Client: Which surface of the target does this minibinder cover? The target is the ATP-PPase domain of GMP synthase from Dehalococcoides mccartyi.

Target: WTMGNYIQESIQNIREQVGDGQVICALSGGVDSAVVASLIHKAIGDQLTCIYVNNGLLRREEADRTLHVFKNHMGMKIIYVDAIDRFLESLGGITDPEQKRKVIGSEFIKVFEDEACKLGQIDFLAQGTLYPDVIESVSSVSKASAKIKSHHNVGGLPAHMKLKLIEPLRYLFKDEVRLLGKELGLPDEMIWR

Starting design: DEEREALFAARMASAQAFLDTYDEAYEMLENGELEDEDEIEAFNEELTKLFARTIILRSKLNQ

The predicted pose of the binder on its target:
């Protein structure tokens, strides 16, 4: 087992799973999602579209760096959503925290509608899920992790309507993901941030 | 019909999960409780995933 062999096996598995379908990958600015996007792009090319959302929790330099790498360096199709500019226009003069939350919520609903209108048929969502004990460690120890664990899909979808997931990294540790990123040709500043 | 109701409910739940997660991250940031880079990254990963899921489900309702 080597990183090169892992890449080739993953490319083949992704192609078999996806077929001629369409895949959305969620880019967060972290190495995990970057490696997932790069690996899937090698497998299926233009069948992949990435979504990158500047939600105000990232520094602007990080967003610009991520866009530069994927757009210019790797030639990926990217939907970039700049939610910050929308918030600034809508929040003008508002200081009350509760009113800010309502405005932000309303703006995100509009953003969901605008972006949904641009999508064609999407069959898969790709995610940078790592080995479950890594995610559980983050989830069970920190305040952020506890809040992320909330139940999102209460009731669920029927099996034939479920959004299919692609999780190429789910059995990898962070160190292996970084080595994989280097083998895939990602810039060091994205791998070792 | 039943399928569309299930799809509508799943989209509503995903959008609400996004908004709830965002509100908690923002509140923690304002209170100085969200400074660790790994925690910020975890929120960004979850928020972007929920965003993507929500717009995909919304798009299926338009079809």
């Amino acid at each position: 087992w080597t990183m090169g062999n892992y890449i080739q096996e993953s490319i083949q598995n992704i192609r078999e799973q996806v077929g001629d379908g369409q895949v959305i990958c969620a880019l967060s600015g972290g190495v995990d999602s970057a490696v997932v996007a790069s690996l899937i792009h090698k497998a299926i090319g233009d069948q992949l579209t990435c979504i990158y959302v500047n939600n105000g929790l990232l520094r602007r330099e990080e967003a610009d760096r991520t866009l530069h790498v994927f757009k210019n360096h790797m030639g990926m199709k990217i939907i970039y959503v700049d939610a910050i500019d929308r918030f600034l226009e809508s929040l003008g003069g508002i200081t009350d925290p509760e009113q800010k939350r309502k405005v932000i919520g309303s703006e995100f609903i509009k953003v969901f509608e605008d972006e949904a209108c641009k999508l064609g048929q999407i069959d898969f969502l790709a995610q940078g899920t790592l080995y479950p004990d890594v995610i559980e460690s983050v989830s069970s120890v920190s305040k952020a992790s506890a809040k992320i664990k909330s139940h999102h899909n209460v009731g669920g979808l029927p099996a034939h309507m479920k959004l299919k997931l692609i999780e190429p990294l789910r059995y990898l540790f962070k160190d292996e993901v970084r080595l994989l990123g280097k083998e895939l040709g990602l810039p060091d500043e994205m791998i070792w941030r | 019909d039943e399928e569309r109701e299930a799809l509508f409910a799943a989209r509503m739940a995903s959008a609400q999960a996004f908004l709830d997660t965002y509100d908690e991250a923002y509140e923690m940031l304002e209170n100085g409780e969200l400074e660790d880079e790994d925690e910020i990254e975890a929120f960004n990963e979850e928020l972007t995933k929920l965003f993507a899921r929500t717009i995909i489900l919304r798009s299926k309702l338009n079809q």

Consultant: Its two helices cover a largely hydrophobic surface of strands and helices, bordered by loops and charged side chains. All structures and binding changes here are computed predictions, not measurements.

Client: What does F43M+S59I do? The binder's F43 rests on target A144 and I148, and its S59 on A116 and L119.

Consultant: This mutant is predicted to bind more weakly, so the start remains the working design. The binder shifts, M43 trades target A144 for L57, and I59 adds I122. Either the lost ring or the added bulk could be responsible.

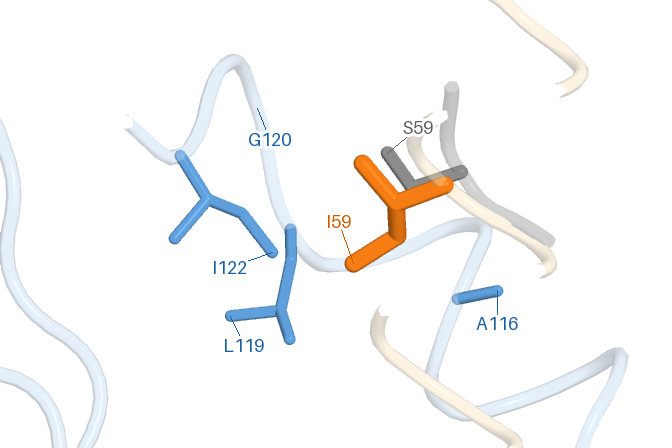
S59I beside target A116, L119 and I122, with the old side chain gray, the new one orange and target residues blue. Dashes in these pictures mark polar contacts in a single prediction; some don't hold up in repeat predictions, and the text doesn't count them.

Client: And Y22F+K49E? Y22 touches target N55, I104 and F108 and hydrogen-bonds to N55's backbone, while K49 lies against Q127.

Consultant: The modelled interaction is about the same. F22 exchanges target N55 for F87, and E49 hydrogen-bonds to Q127, so gains may offset losses. Neither is kept.

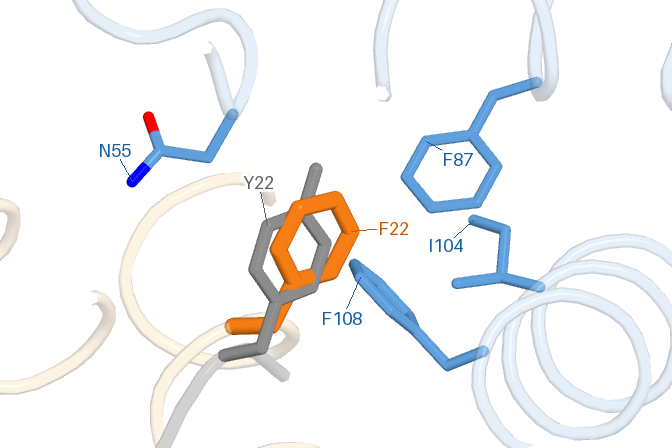
Y22F with target N55, F87, I104 and F108.

Client: What about M28R? The methionine sits against target K143 and K147.

Consultant: It underperforms badly in silico and is dropped. The binder cannot be placed reliably, but repulsion between arginine and those lysines is a plausible cause.

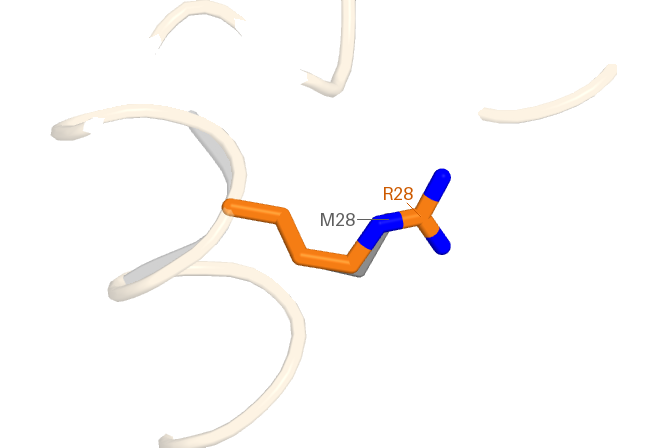
M28R, with the old binder laid onto the new pose and no target residue close enough to draw.

Client: And F43Y+E46Q? Both original residues touch target I148; F43 also meets A144, and E46 hydrogen-bonds to H152.

Consultant: This is expected to be a much weaker binder, and is set aside. No dependable binding arrangement emerges. Burying a hydroxyl at position 43 could be costly, but the mutations cannot be separated.

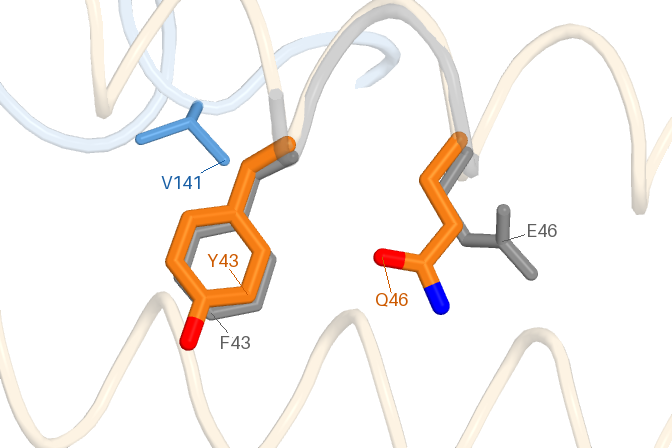
F43Y+E46Q near target V141, with the old binder laid onto the new pose.

Client: How does F51M fare? F51 sits among target I51, V53, V81, V111, F112 and E115.

Consultant: The modelled interaction gets far weaker, so F51 stays. The binder's position becomes uncertain; flexible methionine probably cannot fill this mostly hydrophobic pocket as the flat ring does.

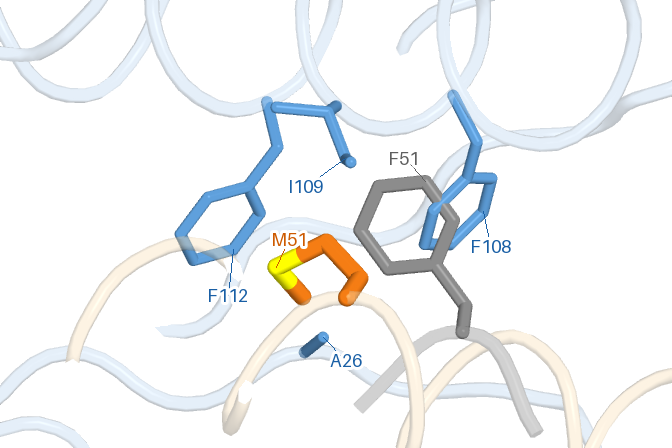
F51M with target A26, F108, I109 and F112, the old binder laid onto the new pose.

Client: What of A6E+R58L? A6 grazes target L157 and P158, and R58 lies on E113 and A116.

Consultant: The pair outperforms the start in silico and becomes the working design. E6 hydrogen-bonds to target H160, the new leucine adds F112, and binder R53 bonds to target G155's backbone. Either the polar contacts or the extra hydrophobic packing could explain the gain.

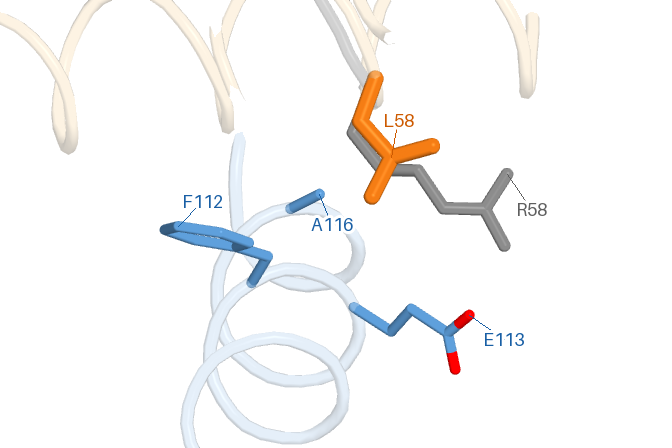
R58L with target F112, E113 and A116.

Client: And L29W+L57I? Binder L29 touches target L57, while the binder's own L57 touches target M161.

Consultant: Predicted binding hardly moves, and neither is adopted. Both positions retain their partners and I57 adds target L157, suggesting some freedom in hydrophobic shape here.

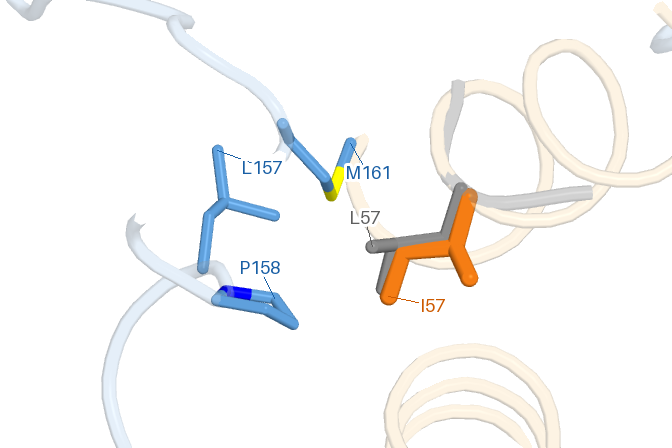
Binder L57I with target L157, P158 and M161.

Client: What happens with Y22F+K49F? Y22 still meets target N55, I104 and F108, and K49 meets Q127.

Consultant: This mutant is predicted to bind more tightly, and both mutations carry forward. F22 gives up target N55, while F49 keeps Q127 and reaches L125 and L165. Since Y22F brings no gain alongside K49E, ring packing at position 49 may contribute, though neither mutation appears alone.

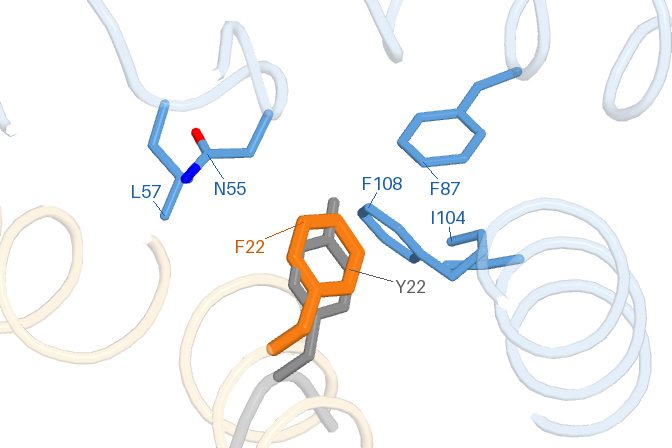
Y22F with target N55, L57, F87, I104 and F108.

Client: And F49L+F51Y? F49 covers target L125, Q127 and L165, and F51 occupies the pocket around V53 and F112.

Consultant: The modelled interaction gets much weaker, so both phenylalanines stay. L49 loses target L165, while Y51 keeps the same neighbours. A hydroxyl buried among greasy side chains is a likely penalty, although F49L may share the blame.

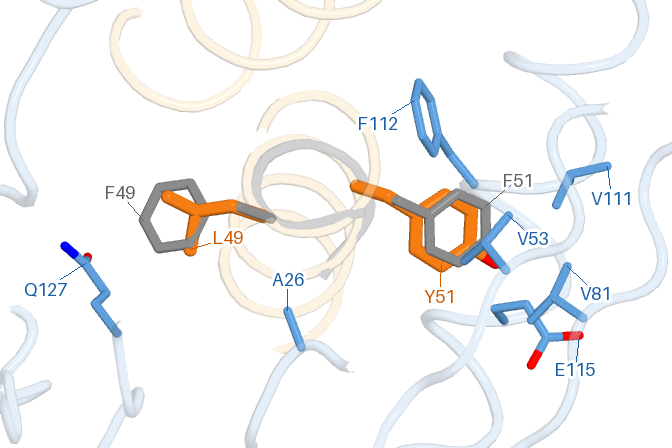
F49L+F51Y with target residues including V53, V81, F112 and Q127.

Client: What about A15I+D23Q? A15 contacts target F112, and D23 contacts R101.

Consultant: The mutant underperforms in silico and is discarded. Both new residues keep those partners, so their contacts do not explain it. Elsewhere, binder F49 slips off target L165.

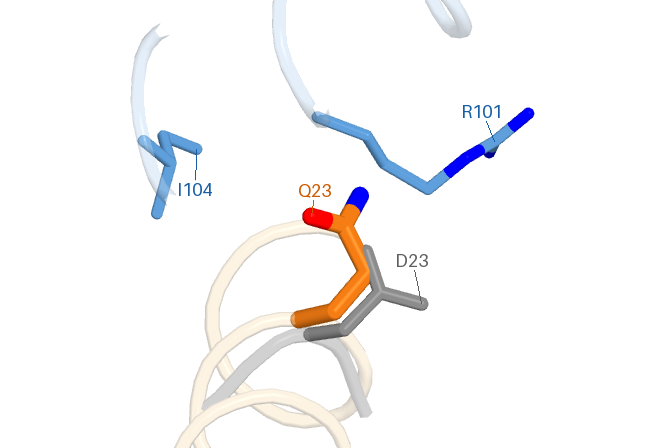
D23Q with target R101 and I104.

Client: And R11Y? R11 has no consistent contact with the target.

Consultant: It is expected to be a stronger binder, and Y11 joins the working design. The tyrosine only brushes target I109 and F112, while binder D20, E24 and M28 gain contacts with target H151, K147 and K143, respectively. The benefit may be indirect, through better seating of the first helix.

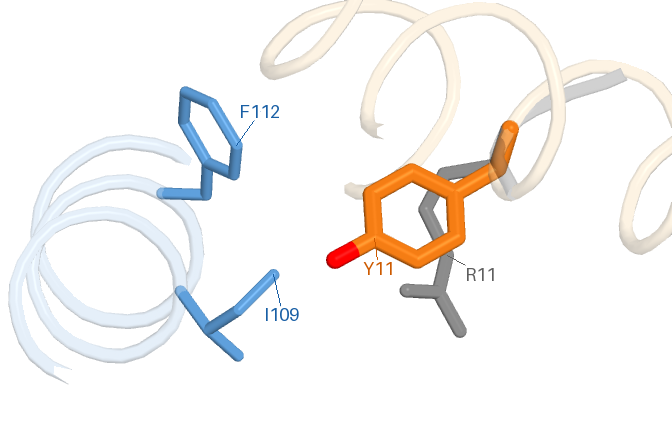
R11Y with target I109 and F112.

Client: What does E46L do? E46 lies against target I148 and hydrogen-bonds to H152.

Consultant: It comes out roughly level in silico, so E46 stays. Leucine keeps target I148 and swaps H152 for H151. New salt bridges from binder E24 to target K143 and K147 may compensate for the lost bond.

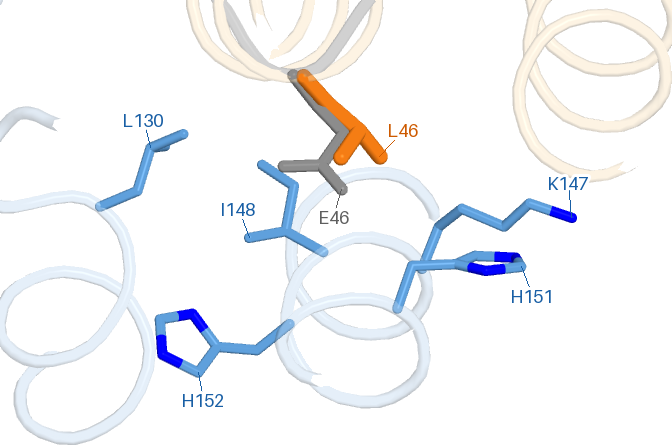
E46L with target L130, K147, I148, H151 and H152.

Client: And A17Y+F49N? A17 touches target V154, and F49 now touches L125, Q127, H152 and L165.

Consultant: Predicted binding is essentially unchanged, and neither is kept. Y17 stays on target V154, while N49 only skims the strands. Either gains elsewhere, such as binder T21 bonding to target H151, compensate, or F49 matters less than its packing suggests.

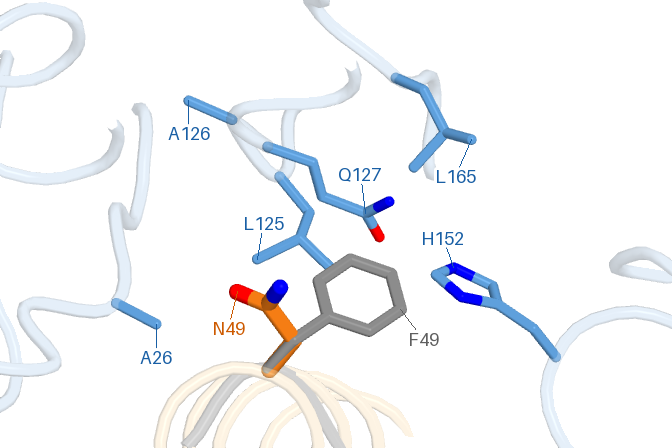
F49N with target L125, Q127, H152 and L165.

Client: How about F51A+R53E? F51 fills its pocket; R53 touches target L125 and L157 and hydrogen-bonds to the backbone of V154 and G155.

Consultant: This one is predicted to bind more weakly and is dropped. A51 retains only target F112, and E53 meets only P158. The emptied pocket and the lost backbone bonds could each contribute.

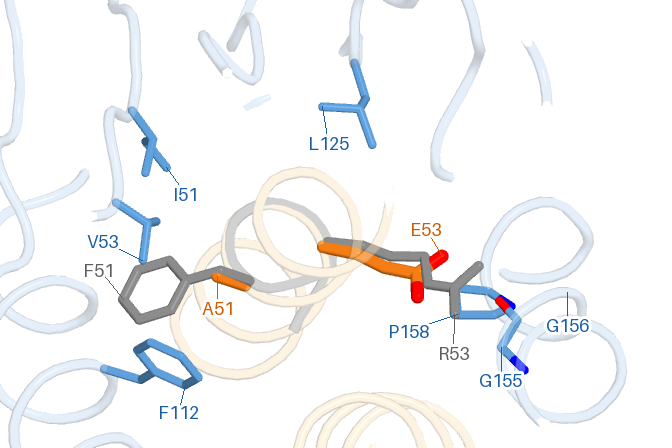
F51A+R53E with target residues including V53, F112, G155 and P158.

Client: And F22L? F22 sits on target I104 and F108.

Consultant: The modelled interaction holds about steady, and F22 remains. Leucine contacts only target F108, which suggests that reaching I104 is dispensable.

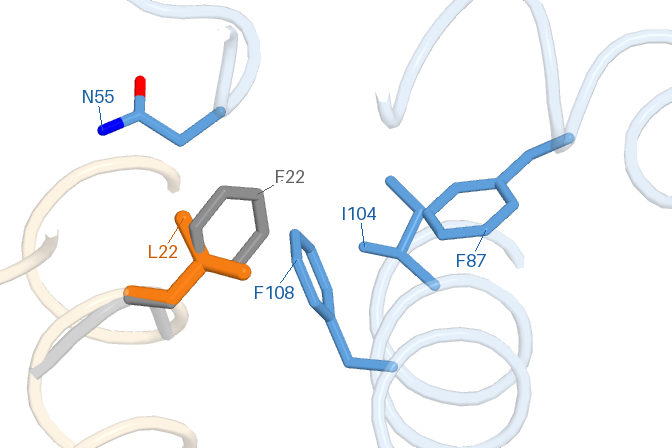
F22L with target N55, F87, I104 and F108.

Client: What of A42V+Q63L? A42 just reaches target I148, and terminal Q63 grazes G120 and Q121.

Consultant: There is little difference in silico, so neither is adopted. V42 settles against target I148, while L63 finds no lasting partner. The added packing seems too modest to matter.

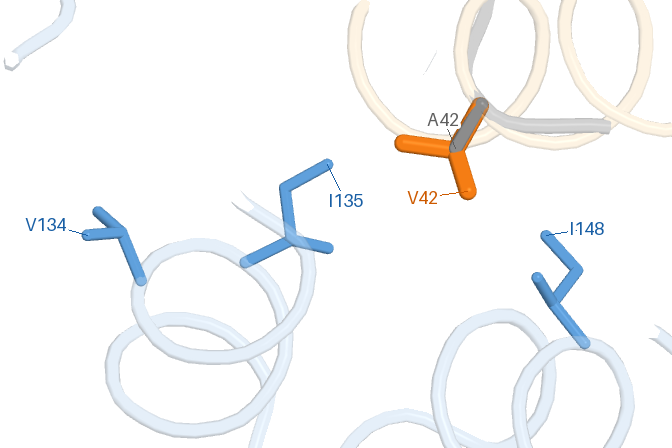
A42V with target V134, I135 and I148.

Client: And M28D+N44I? M28 touches target K143, A144 and K147; N44 hydrogen-bonds to target N55 and lies on that chain's L57 and L58.

Consultant: Expected binding is similar, leaving the working design unchanged. D28 forms a salt bridge with target K147, and I44 loses the N55 bond but keeps the leucines and adds S28. The contrast with M28R suggests that this lysine patch tolerates negative charge much better than positive.

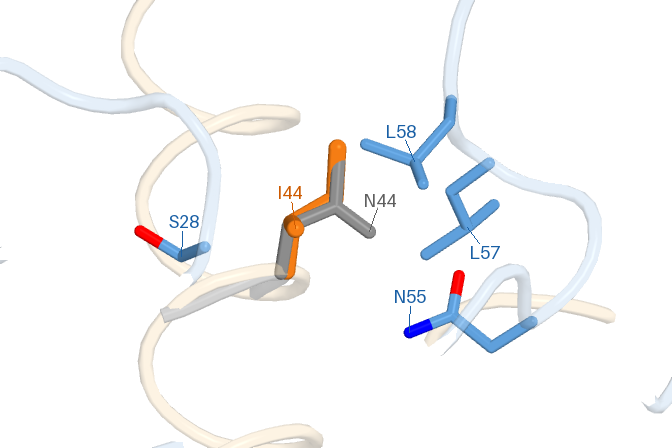
N44I with target S28, N55, L57 and L58.

Client: How does E6N+I40N fare? E6 hydrogen-bonds to target H160, and I40 lightly touches target L57.

Consultant: It performs about equally in silico and is not kept. N6 preserves the bond, suggesting that it needs no negative charge, and N40 merely brushes target L58.

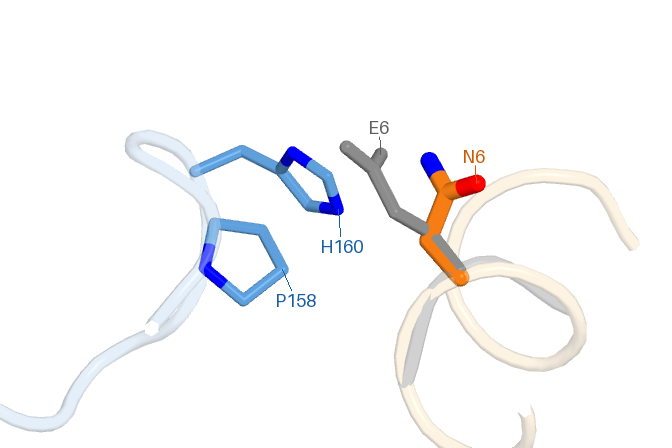
E6N with target P158 and H160.

Client: And E24L+E30D? E24 touches target K147 and hydrogen-bonds to H151, while E30 has no regular partner.

Consultant: The modelled interaction scarcely changes, and neither carries forward. L24 still lies against target K147 and H151, and D30 stays unengaged. Packing may suffice at position 24 without the hydrogen bond.

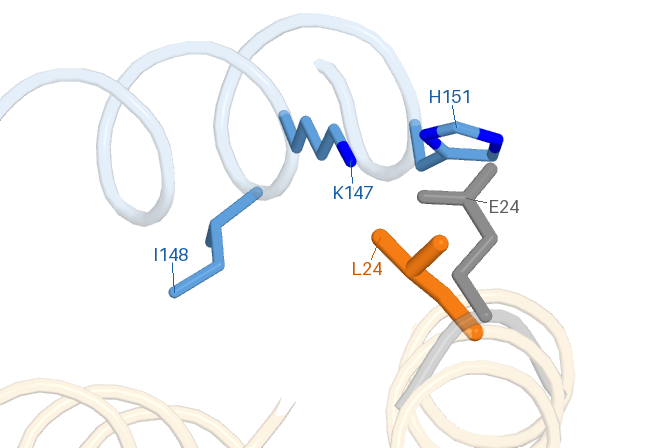
E24L with target K147, I148 and H151.

Client: Which design is best overall?

Consultant: The one carrying A6E+R11Y+Y22F+K49F+R58L. It is predicted to bind far more tightly than the start, with a confidently modelled interface.

Final design: DEEREELFAAYMASAQAFLDTFDEAYEMLENGELEDEDEIEAFNEELTFLFARTIILLSKLNQ

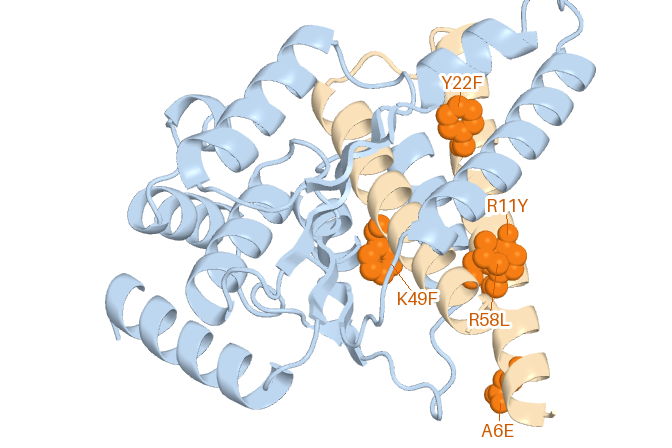
The final complex, with the target pale blue, the binder pale orange and side chains that differ from the start as orange spheres.

Client: So what does this target want from a binder?

Consultant: The predictions favor a hydrophobic core built around binder F51, in the pocket lined by target V53, V81, V111 and F112. Binder F18, F22, I55 and L58 cover the helix bearing target F108 and F112, while binder F49 and I56 cover the strands and F43 meets target I148. Tyrosine at binder position 11 is the only gain isolated by a single mutation; the others come in pairs.

Around that core, the favored design places polar binder groups against matching target partners: a hydrogen-bonding side chain at position 6 for H160, R53 for the backbone of V154 and G155, and E41 for R193. Binder position 22 accepts leucine as well as a ring, and positions 24, 46 and 49 show some latitude.

The predictions argue against arginine at binder position 28, beside the target's lysines, and against replacing F51. Mutants that replace binder F43 or R53, or combine A15I+D23Q, also underperform in silico, though pairing leaves each mutation's share uncertain.